# Tuning a nanobody against a prefoldin beta-like protein

The surface this nanobody covers on its target, a prefoldin beta-like protein, is made of two helices, a pair of strands and the loops linking them. It mixes hydrophobic patches with charged side chains, and the binder reaches it mainly through CDR3, with help from CDR1 and the framework.

Target: MADQRAHMQSLTDEYQGLQTELTTLISARQKLESQQQENASVKKEFKDLDDDAKIYKLVGPVLLKQETSEAKSTVEGRLEYIEKEIKRIEESIKGIQEKSEGKKMQIMQLQNQMQPAQP

Starting nanobody: QVQLQESGGGLVQPGGSLRLSCAASGRSISTYDISWFRQAPGKEREFVAVANAGGGPPFYADSVQGRFTVSRDDAKNTVYLQMNSLKPEDTAVYYCAIAYRLGENWYFSYWGQGTQVTVSS

The two are predicted to dock like this:
Amino acid sequence: MADQRAHMQSLTDEYQGLQTELTTLISARQKLESQQQENASVKKEFKDLDDDAKIYKLVGPVLLKQETSEAKSTVEGRLEYIEKEIKRIEESIKGIQEKSEGKKMQIMQLQNQMQPAQP
Amino acid sequence: QVQLQESGGGLVQPGGSLRLSCAASGRSISTYDISWFRQAPGKEREFVAVANAGGGPPFYADSVQGRFTVSRDDAKNTVYLQMNSLKPEDTAVYYCAIAYRLGENWYFSYWGQGTQVTVSS
């Protein structure tokens, strides 16, 4: 009884920790998806610029001219990075969901073992 | 292609007011942030204000906060800069540009040709 109660508390604590981690990962994914849309929009706008277009980057208080090819390459590199990070987070979310389901089943099994005997 | 054209500059006495216009053609600006910059002779262009798309609050440089007001009329495809309580240090060529955010960096393109504001003392 004391050992089963301690085991139940441990499983419940682990399950709650997994739910907290899942919430954190989902929030991080939403932020990256927002950044992905923002960068994709900029990529589309930069694609329409002529090679001699004047692009300036704000660095602190100063505007610096940017080569159009360098700006386009930066946008493409960021999109590739963001896509990879989203996939990594999606894999982590799947793993946490599987662990959460496993802990939920262990909790249910232990609850059944702890039921009082019926007449 | 989008083209921006500034207008409304001129000569004004200290303490006076001017309203600048940034008219866009070729594309609707309803989804774009439009920024105002200014450049005094021999100095770098400096940020003045931004009219955010989507109902976000405008932002102002500290040097113009409380004196300048930016607004937009998306139906006229135009952004305005109302400049009040003008000072000699506001003398500059004023430019508008489309602003792009990429992560924490800001990029600007489609610069207009500029409009001269002179505050005589």
């Amino acid at each position: 009884m004391a050992d089963q109660r301690a085991h139940m508390q441990s499983l419940t604590d682990e399950y709650q920790g997994l739910q907290t981690e899942l919430t954190t990962l989902i929030s991080a994914r939403q932020k990256l998806e927002s950044q992905q849309q923002e960068n994709a929009s900029v990529k589309k706008e930069f694609k329409d610029l002529d090679d001699d277009a004047k692009i300036y980057k704000l660095v602190g208080p100063v505007l610096l001219k940017q080569e159009t090819s360098e700006a386009k390459s930066t946008v493409e590199g960021r999109l590739e990075y963001i896509e990879k990070e989203i996939k990594r987070i999606e894999e982590s979310i799947k793993g946490i969901q599987e662990k959460s389901e496993g802990k939920k089943m262990q909790i249910m099994q232990l609850q059944n073992q702890m039921q009082p005997a019926q007449p | 292609q989008v083209q921006l054209q500034e207008s409304g500059g001129g000569l004004v006495q200290p303490g006076g007011s001017l309203r600048l216009s940034c008219a866009a053609s070729g594309r609707s600006i309803s989804t774009y942030d439009i920024s105002w910059f200014r450049q005094a002779p021999g100095k770098e262009r400096e940020f003045v204000a931004v009219a955010n798309a989507g109902g976000g609050p405008p932002f102002y440089a500290d040097s113009v906060q409380g004196r300048f007001t930016v607004s937009r009329d998306d139906a006229k495809n135009t952004v305005y800069l109302q400049m009040n309580s003008l000072k000699p240090e506001d003398t500059a060529v004023y430019y508008c540009a489309i602003a792009y955010r990429l992560g924490e960096n800001w990029y600007f393109s489609y610069w207009g040709q500029g409009t001269q504001v002179t505050v005589s003392s």

The structures and the direction of every binding change are computed, and none has been confirmed by measurement. Residues are numbered sequentially along each chain, not by an antibody scheme. Each mutant is made from the best design so far, the baseline, and compared with it.

## The CDR loops and the target's helices

The binder's R27, in CDR1, forms a salt bridge with target E45. Is R27N a help, a hindrance, or neither?

Prediction: a hindrance. The mutant has no reliable pose to inspect, but a short, neutral asparagine cannot make that salt bridge, a plausible cause.

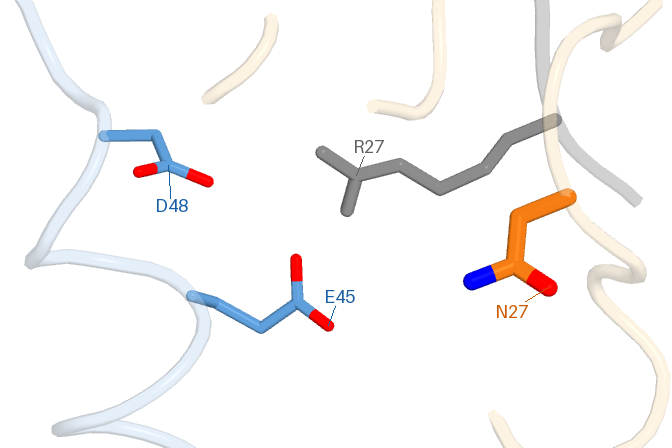
R27N near target E45 and D48, with the old side chain gray, the new one orange and target residues blue. Here and below, any dashes link polar atoms that lie close in one sampled model; the text follows the consensus of the predictions, so the two can differ.

In CDR3, L102 rests on target N39, V42, V75 and R78, and N105 on target K57. F108 pairs its backbone with target Y56 and touches L58 and L63. Does the L102K, N105I, F108I mutant bind more strongly?

Prediction: no, it appears weaker. Its placement is uncertain, and none of the changes can be singled out.

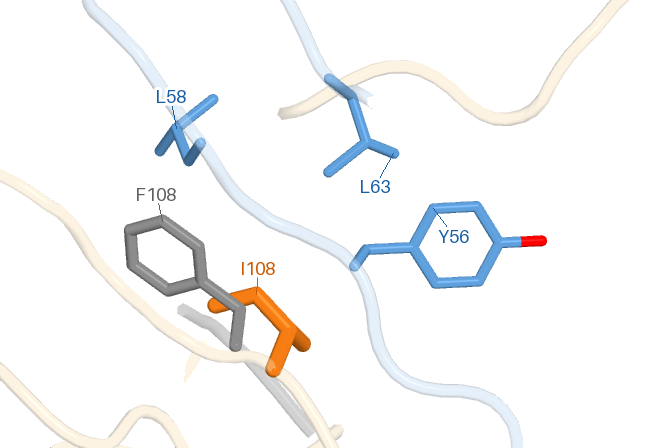
F108I beside target Y56, L58 and L63.

The binder's G56, in CDR2, makes no consistent contact with the target. Is G56R an upgrade or a downgrade?

Prediction: an upgrade, and G56R joins the baseline. The arginine has no lasting contact either, so the contacts leave this gain unexplained.

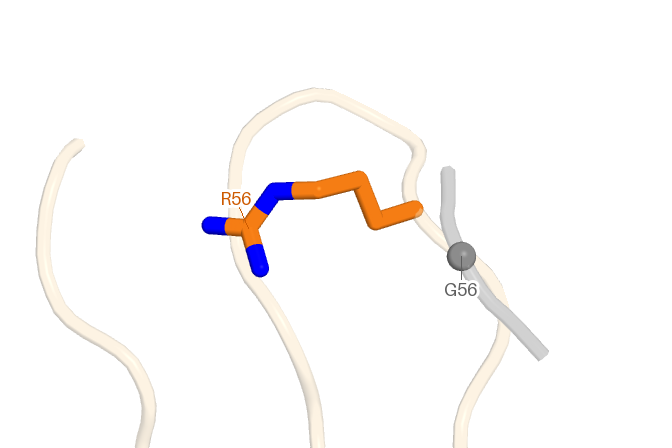
G56R, with no target residue close enough to draw.

R27 now bridges to target E45 and D48. In CDR3, Y107 lies against target F46, I55, K57 and Q66, while S109 hydrogen-bonds to the target's K54 backbone. Are R27T, Y107I and S109H together neutral for binding?

Prediction: no, they are strongly detrimental. No dependable pose emerges. Removing a charge, an aromatic ring and a small hydroxyl group at once may simply cost too many contacts.

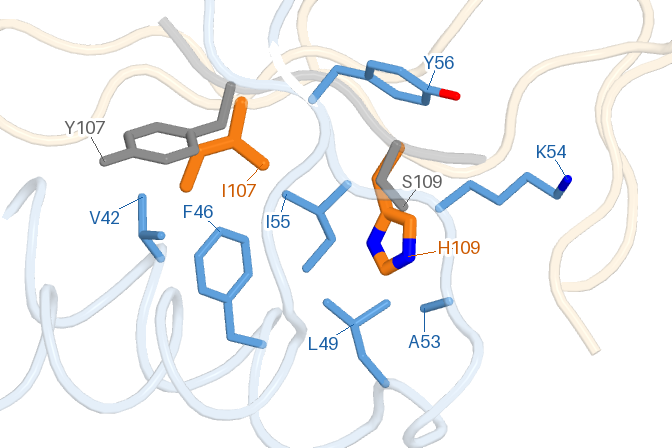
Y107I and S109H laid onto the baseline's pose, among target V42, F46, L49 and A53 to Y56.

The binder's R101, in CDR3, forms a salt bridge with target E38. Does R101S help, hinder, or do neither?

Prediction: it hinders. Serine still hydrogen-bonds to E38, but that is probably a poor trade for a pair of opposite charges.

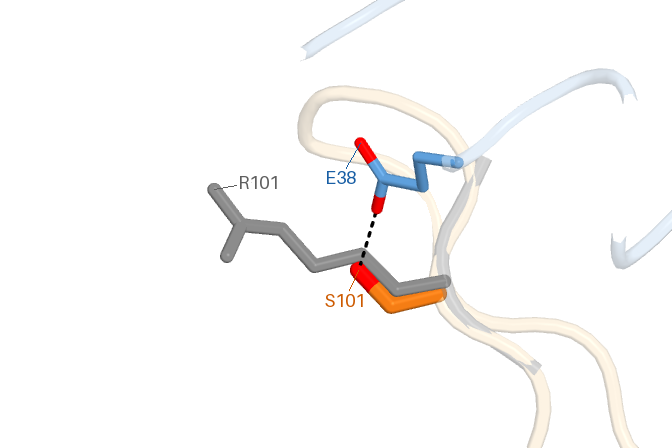
R101S next to target E38.

Back in CDR1, R27 pairs with target E45 and D48. Does the R27V mutant bind more strongly?

Prediction: no, it looks weaker. Valine makes no stable contact, and the binder also loses its Q1 hydrogen bond to target D48 and some CDR3 packing. As with asparagine, the missing positive charge is the likely problem.

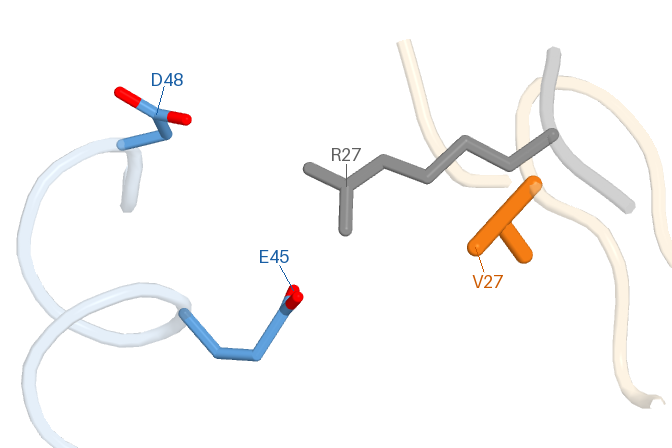
R27V near target E45 and D48.

Also in CDR1, Y32 both presses against target E45 and hydrogen-bonds to it. Which is Y32V, an upgrade or a downgrade?

Prediction: an upgrade, so Y32V is carried forward. Valine keeps the packing without the hydrogen bond. The binder's V2 and Y110 gain hydrogen bonds to target D50, while Q1 loses its bond to D48. A smaller side chain may let the binder settle better against this loop.

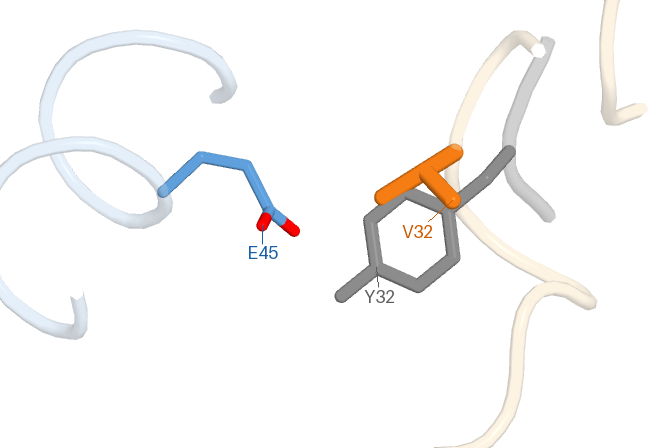
Y32V against target E45.

## The tip of CDR3

The binder's G103 makes a backbone hydrogen bond to target E38. Is G103T a neutral change?

Prediction: yes, and it is set aside. Threonine touches target Q35 and R78 and hydrogen-bonds to N39 and R78, perhaps only making up for the lost bond to E38.

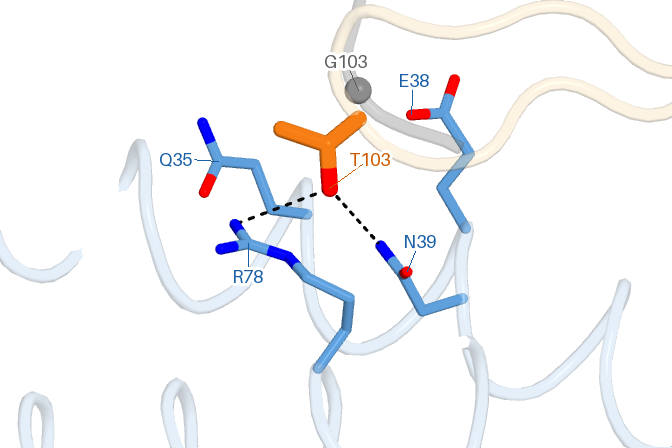
G103T among target Q35, E38, N39 and R78.

The binder's N105 leans on target K57. What is the verdict on N105D: help, hindrance, or neither?

Prediction: neither, really, so the baseline stands. Aspartate adds salt bridges to target K57 and R78, and the L102 backbone gains a hydrogen bond to R78. The cost of stripping water from these charges may cancel the benefit.

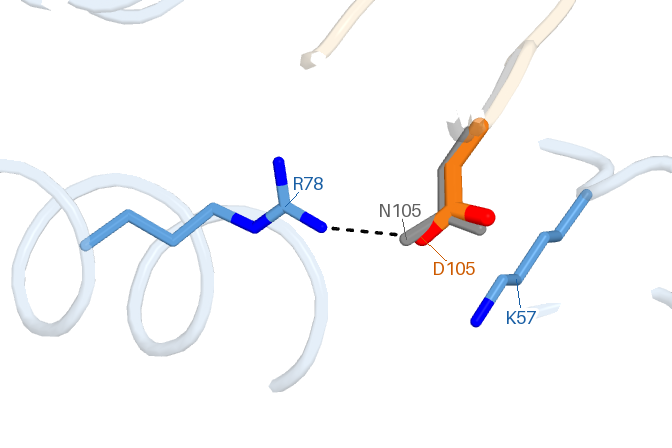
N105D with target K57 and R78.

L102 currently touches target N39, V42 and V75, with G103 still bonded to target E38 and N105 against K57. Do L102I, G103T and N105D together make binding stronger?

Prediction: yes, it appears stronger, and all three enter the baseline. I102 nestles against target V42, F46, V75 and R78, and its backbone hydrogen-bonds to R78. T103 bonds to target N39, and D105 bridges to K57 and R78. The last two changes were neutral separately, but L102I is untested alone, so the credit belongs to the combination.

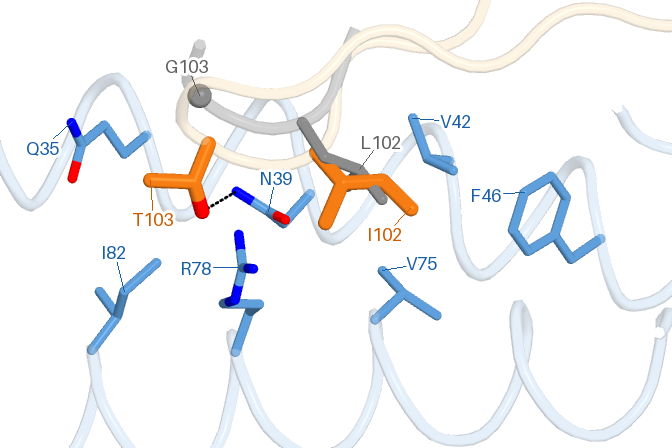
L102I and G103T among target Q35, N39, V42, F46, V75, R78 and I82.

I102 now sits between the helices, on target V42, F46, V75 and R78. Is I102Y a step up or a step down?

Prediction: a large step down. Tyrosine makes plenty of contacts, including hydrogen bonds to target R78 and the backbone of T74 and V75. But it leaves F46, the binder's T103 loses target N39, and V32 loses target E45. The ring may be too bulky to fit without shifting its neighbors.

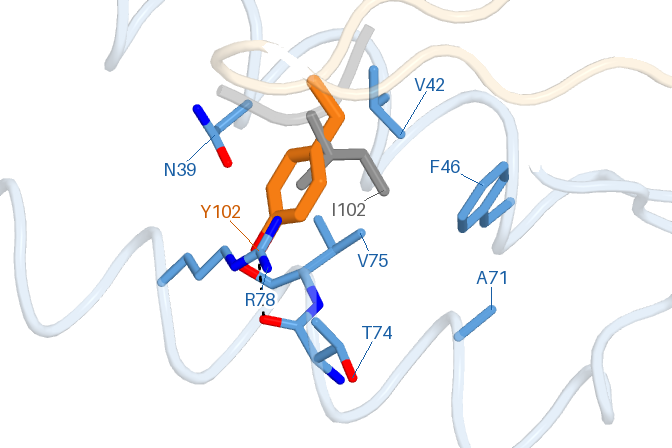
I102Y among target N39, V42, F46, A71, T74, V75 and R78.

D105 holds salt bridges to target K57 and R78. Is the reversal, D105N, neutral?

Prediction: yes, and D105 stays. Asparagine still rests on K57, while the binder's T103 picks up contacts with R78. The salt bridges again seem dispensable.

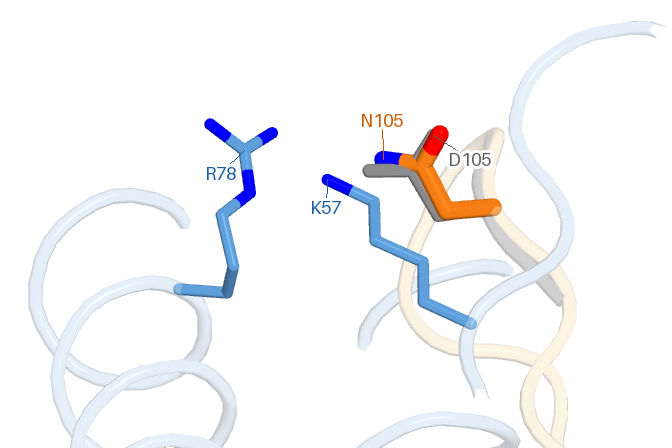
D105N beside target K57 and R78.

## Along the strand edge and between the helices

The binder's F108 pairs backbone to backbone with target Y56 and lays its ring on L58 and L63. Would F108P help, hinder, or make no difference?

Prediction: it hinders badly. Proline keeps a backbone bond to Y56 and touches Y56 and L63, but gives up L58. The binder's V2 and Y110 also lose hydrogen bonds to target D50. Proline has neither a backbone NH nor an aromatic ring, so it probably suits both the strand pairing and the leucine patch poorly.

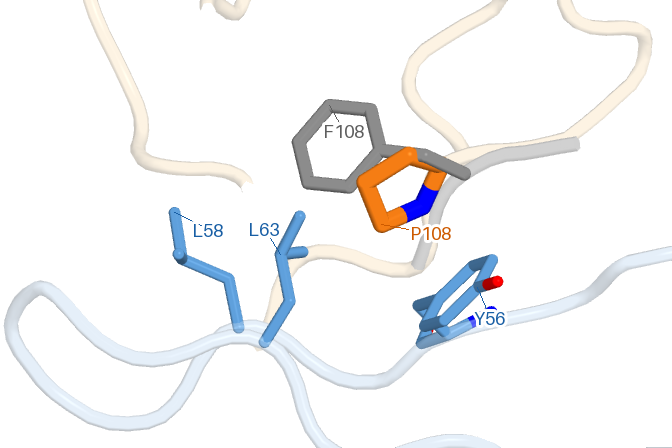
F108P beside target Y56, L58 and L63.

T103 hydrogen-bonds to target N39, D105 bridges to target K57 and R78, and S109 bonds to the target's K54 backbone. Is the T103E, D105Q, S109I mutant a stronger binder?

Prediction: no, it appears much weaker. E103 bridges to target R78, Q105 rests on K57, and I109 touches F46, L49 and I55 but loses the K54 bond. The binder's V2, V32 and Y110 all lose contacts. Crowding at 109 is one possible cause, though no mutant isolates it.

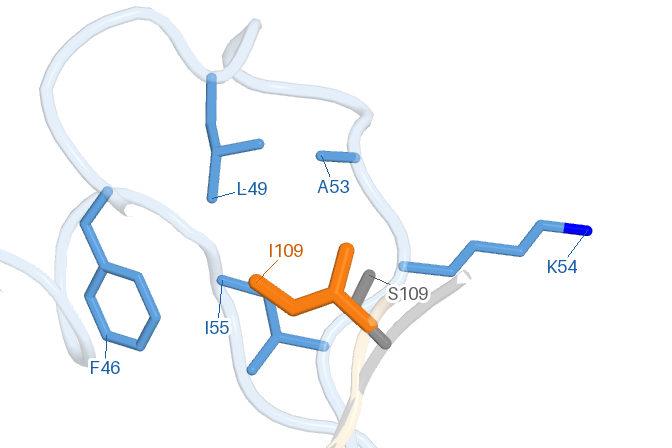
S109I among target F46, L49, A53, K54 and I55.

Between the helices, I102 covers target V42, F46, V75 and R78. Is I102S an upgrade or a downgrade?

Prediction: neither, a sideways move that is not kept. Serine trades the packing for hydrogen bonds to target N39 and R78, and the binder's R101 regains a salt bridge with target E38. Avoiding excess bulk may matter more here than being hydrophobic.

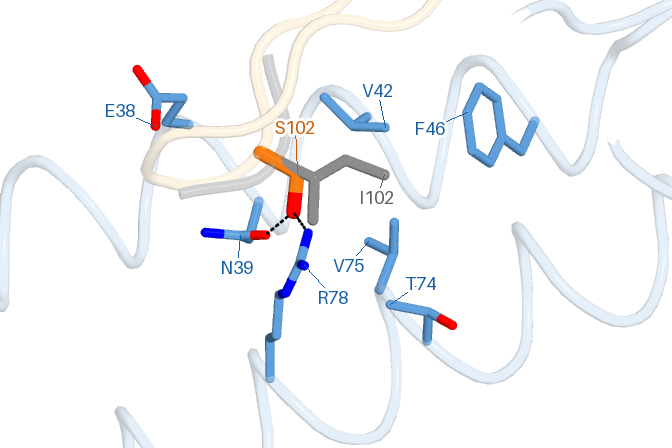
I102S among target E38, N39, V42, F46, T74, V75 and R78.

## CDR1 and the rim of the interface

The binder's R27 keeps its salt bridge with target E45. Does R27K leave binding unchanged?

Prediction: yes, roughly, and arginine stays. Lysine makes the same bridge. Given the results for asparagine and valine, a long, positively charged side chain seems to be what counts.

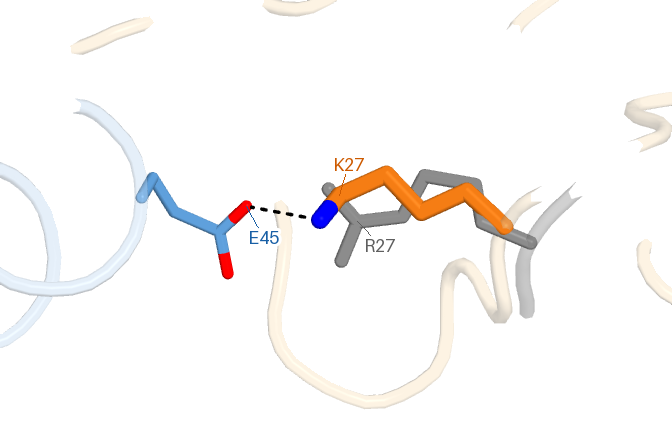
R27K with target E45.

The binder's V32 sits against target E45. Is V32I a help, a hindrance, or neither?

Prediction: neither, so valine remains. Isoleucine only grazes E45, and the binder's V2 loses its bond to target D50. Either compact, branched side chain seems to serve.

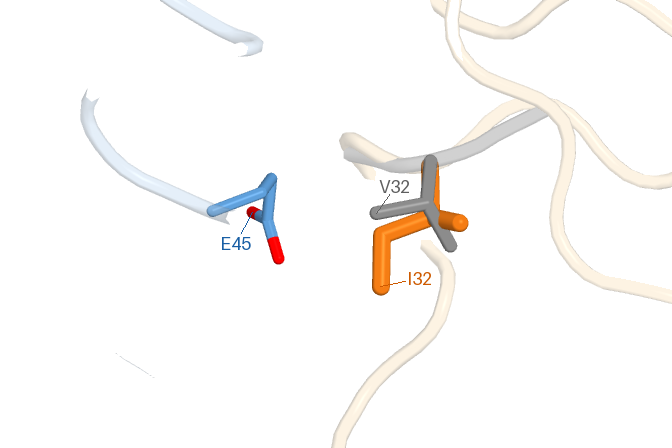
V32I near target E45.

The binder's E104, in CDR3, just brushes target R78. Does the E104Y mutant bind more strongly?

Prediction: no, it appears comparable and is not kept. Tyrosine reaches target K31 with a hydrogen bond, probably too peripheral to add much.

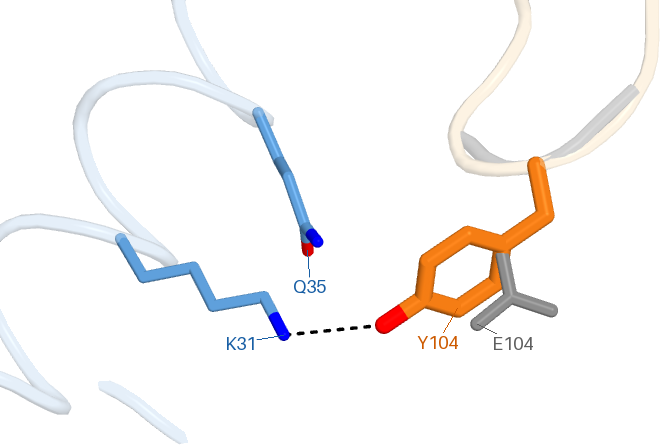
E104Y near target K31 and Q35.

## The whole interface

The best design carries Y32V, G56R, L102I, G103T and N105D. It is predicted to bind far better than the starting nanobody, with a confidently modelled interface.

Final nanobody: QVQLQESGGGLVQPGGSLRLSCAASGRSISTVDISWFRQAPGKEREFVAVANAGGRPPFYADSVQGRFTVSRDDAKNTVYLQMNSLKPEDTAVYYCAIAYRITEDWYFSYWGQGTQVTVSS

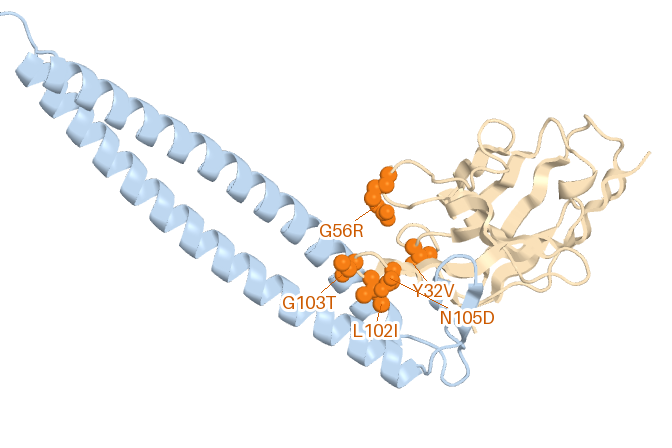
The final complex, with the target pale blue, the binder pale orange and the changed side chains as orange spheres.

What does this target want? The predictions favor a CDR3 that pairs with its strand, through the backbones of binder W106 and F108 to target L58 and Y56, with S109 bonding to the K54 backbone. Binder Y100, Y107, Y110, F37, R45 and W111 supply much of the surrounding packing, though none was changed alone.

Facing target E45, the predictions favor arginine or lysine at binder position 27 and valine or isoleucine at 32. They prefer arginine to serine at 101, near target E38, and arginine to glycine at 56, for reasons unknown. Isoleucine or serine serves at 102, alongside threonine at 103 and aspartate or asparagine at 105.

The changes to avoid, on these predictions, are losing the charge at 27, putting a bulky ring at 102 and placing proline at 108. Extra hydrogen bonds or salt bridges around the CDR3 tip bring no predicted gain on their own.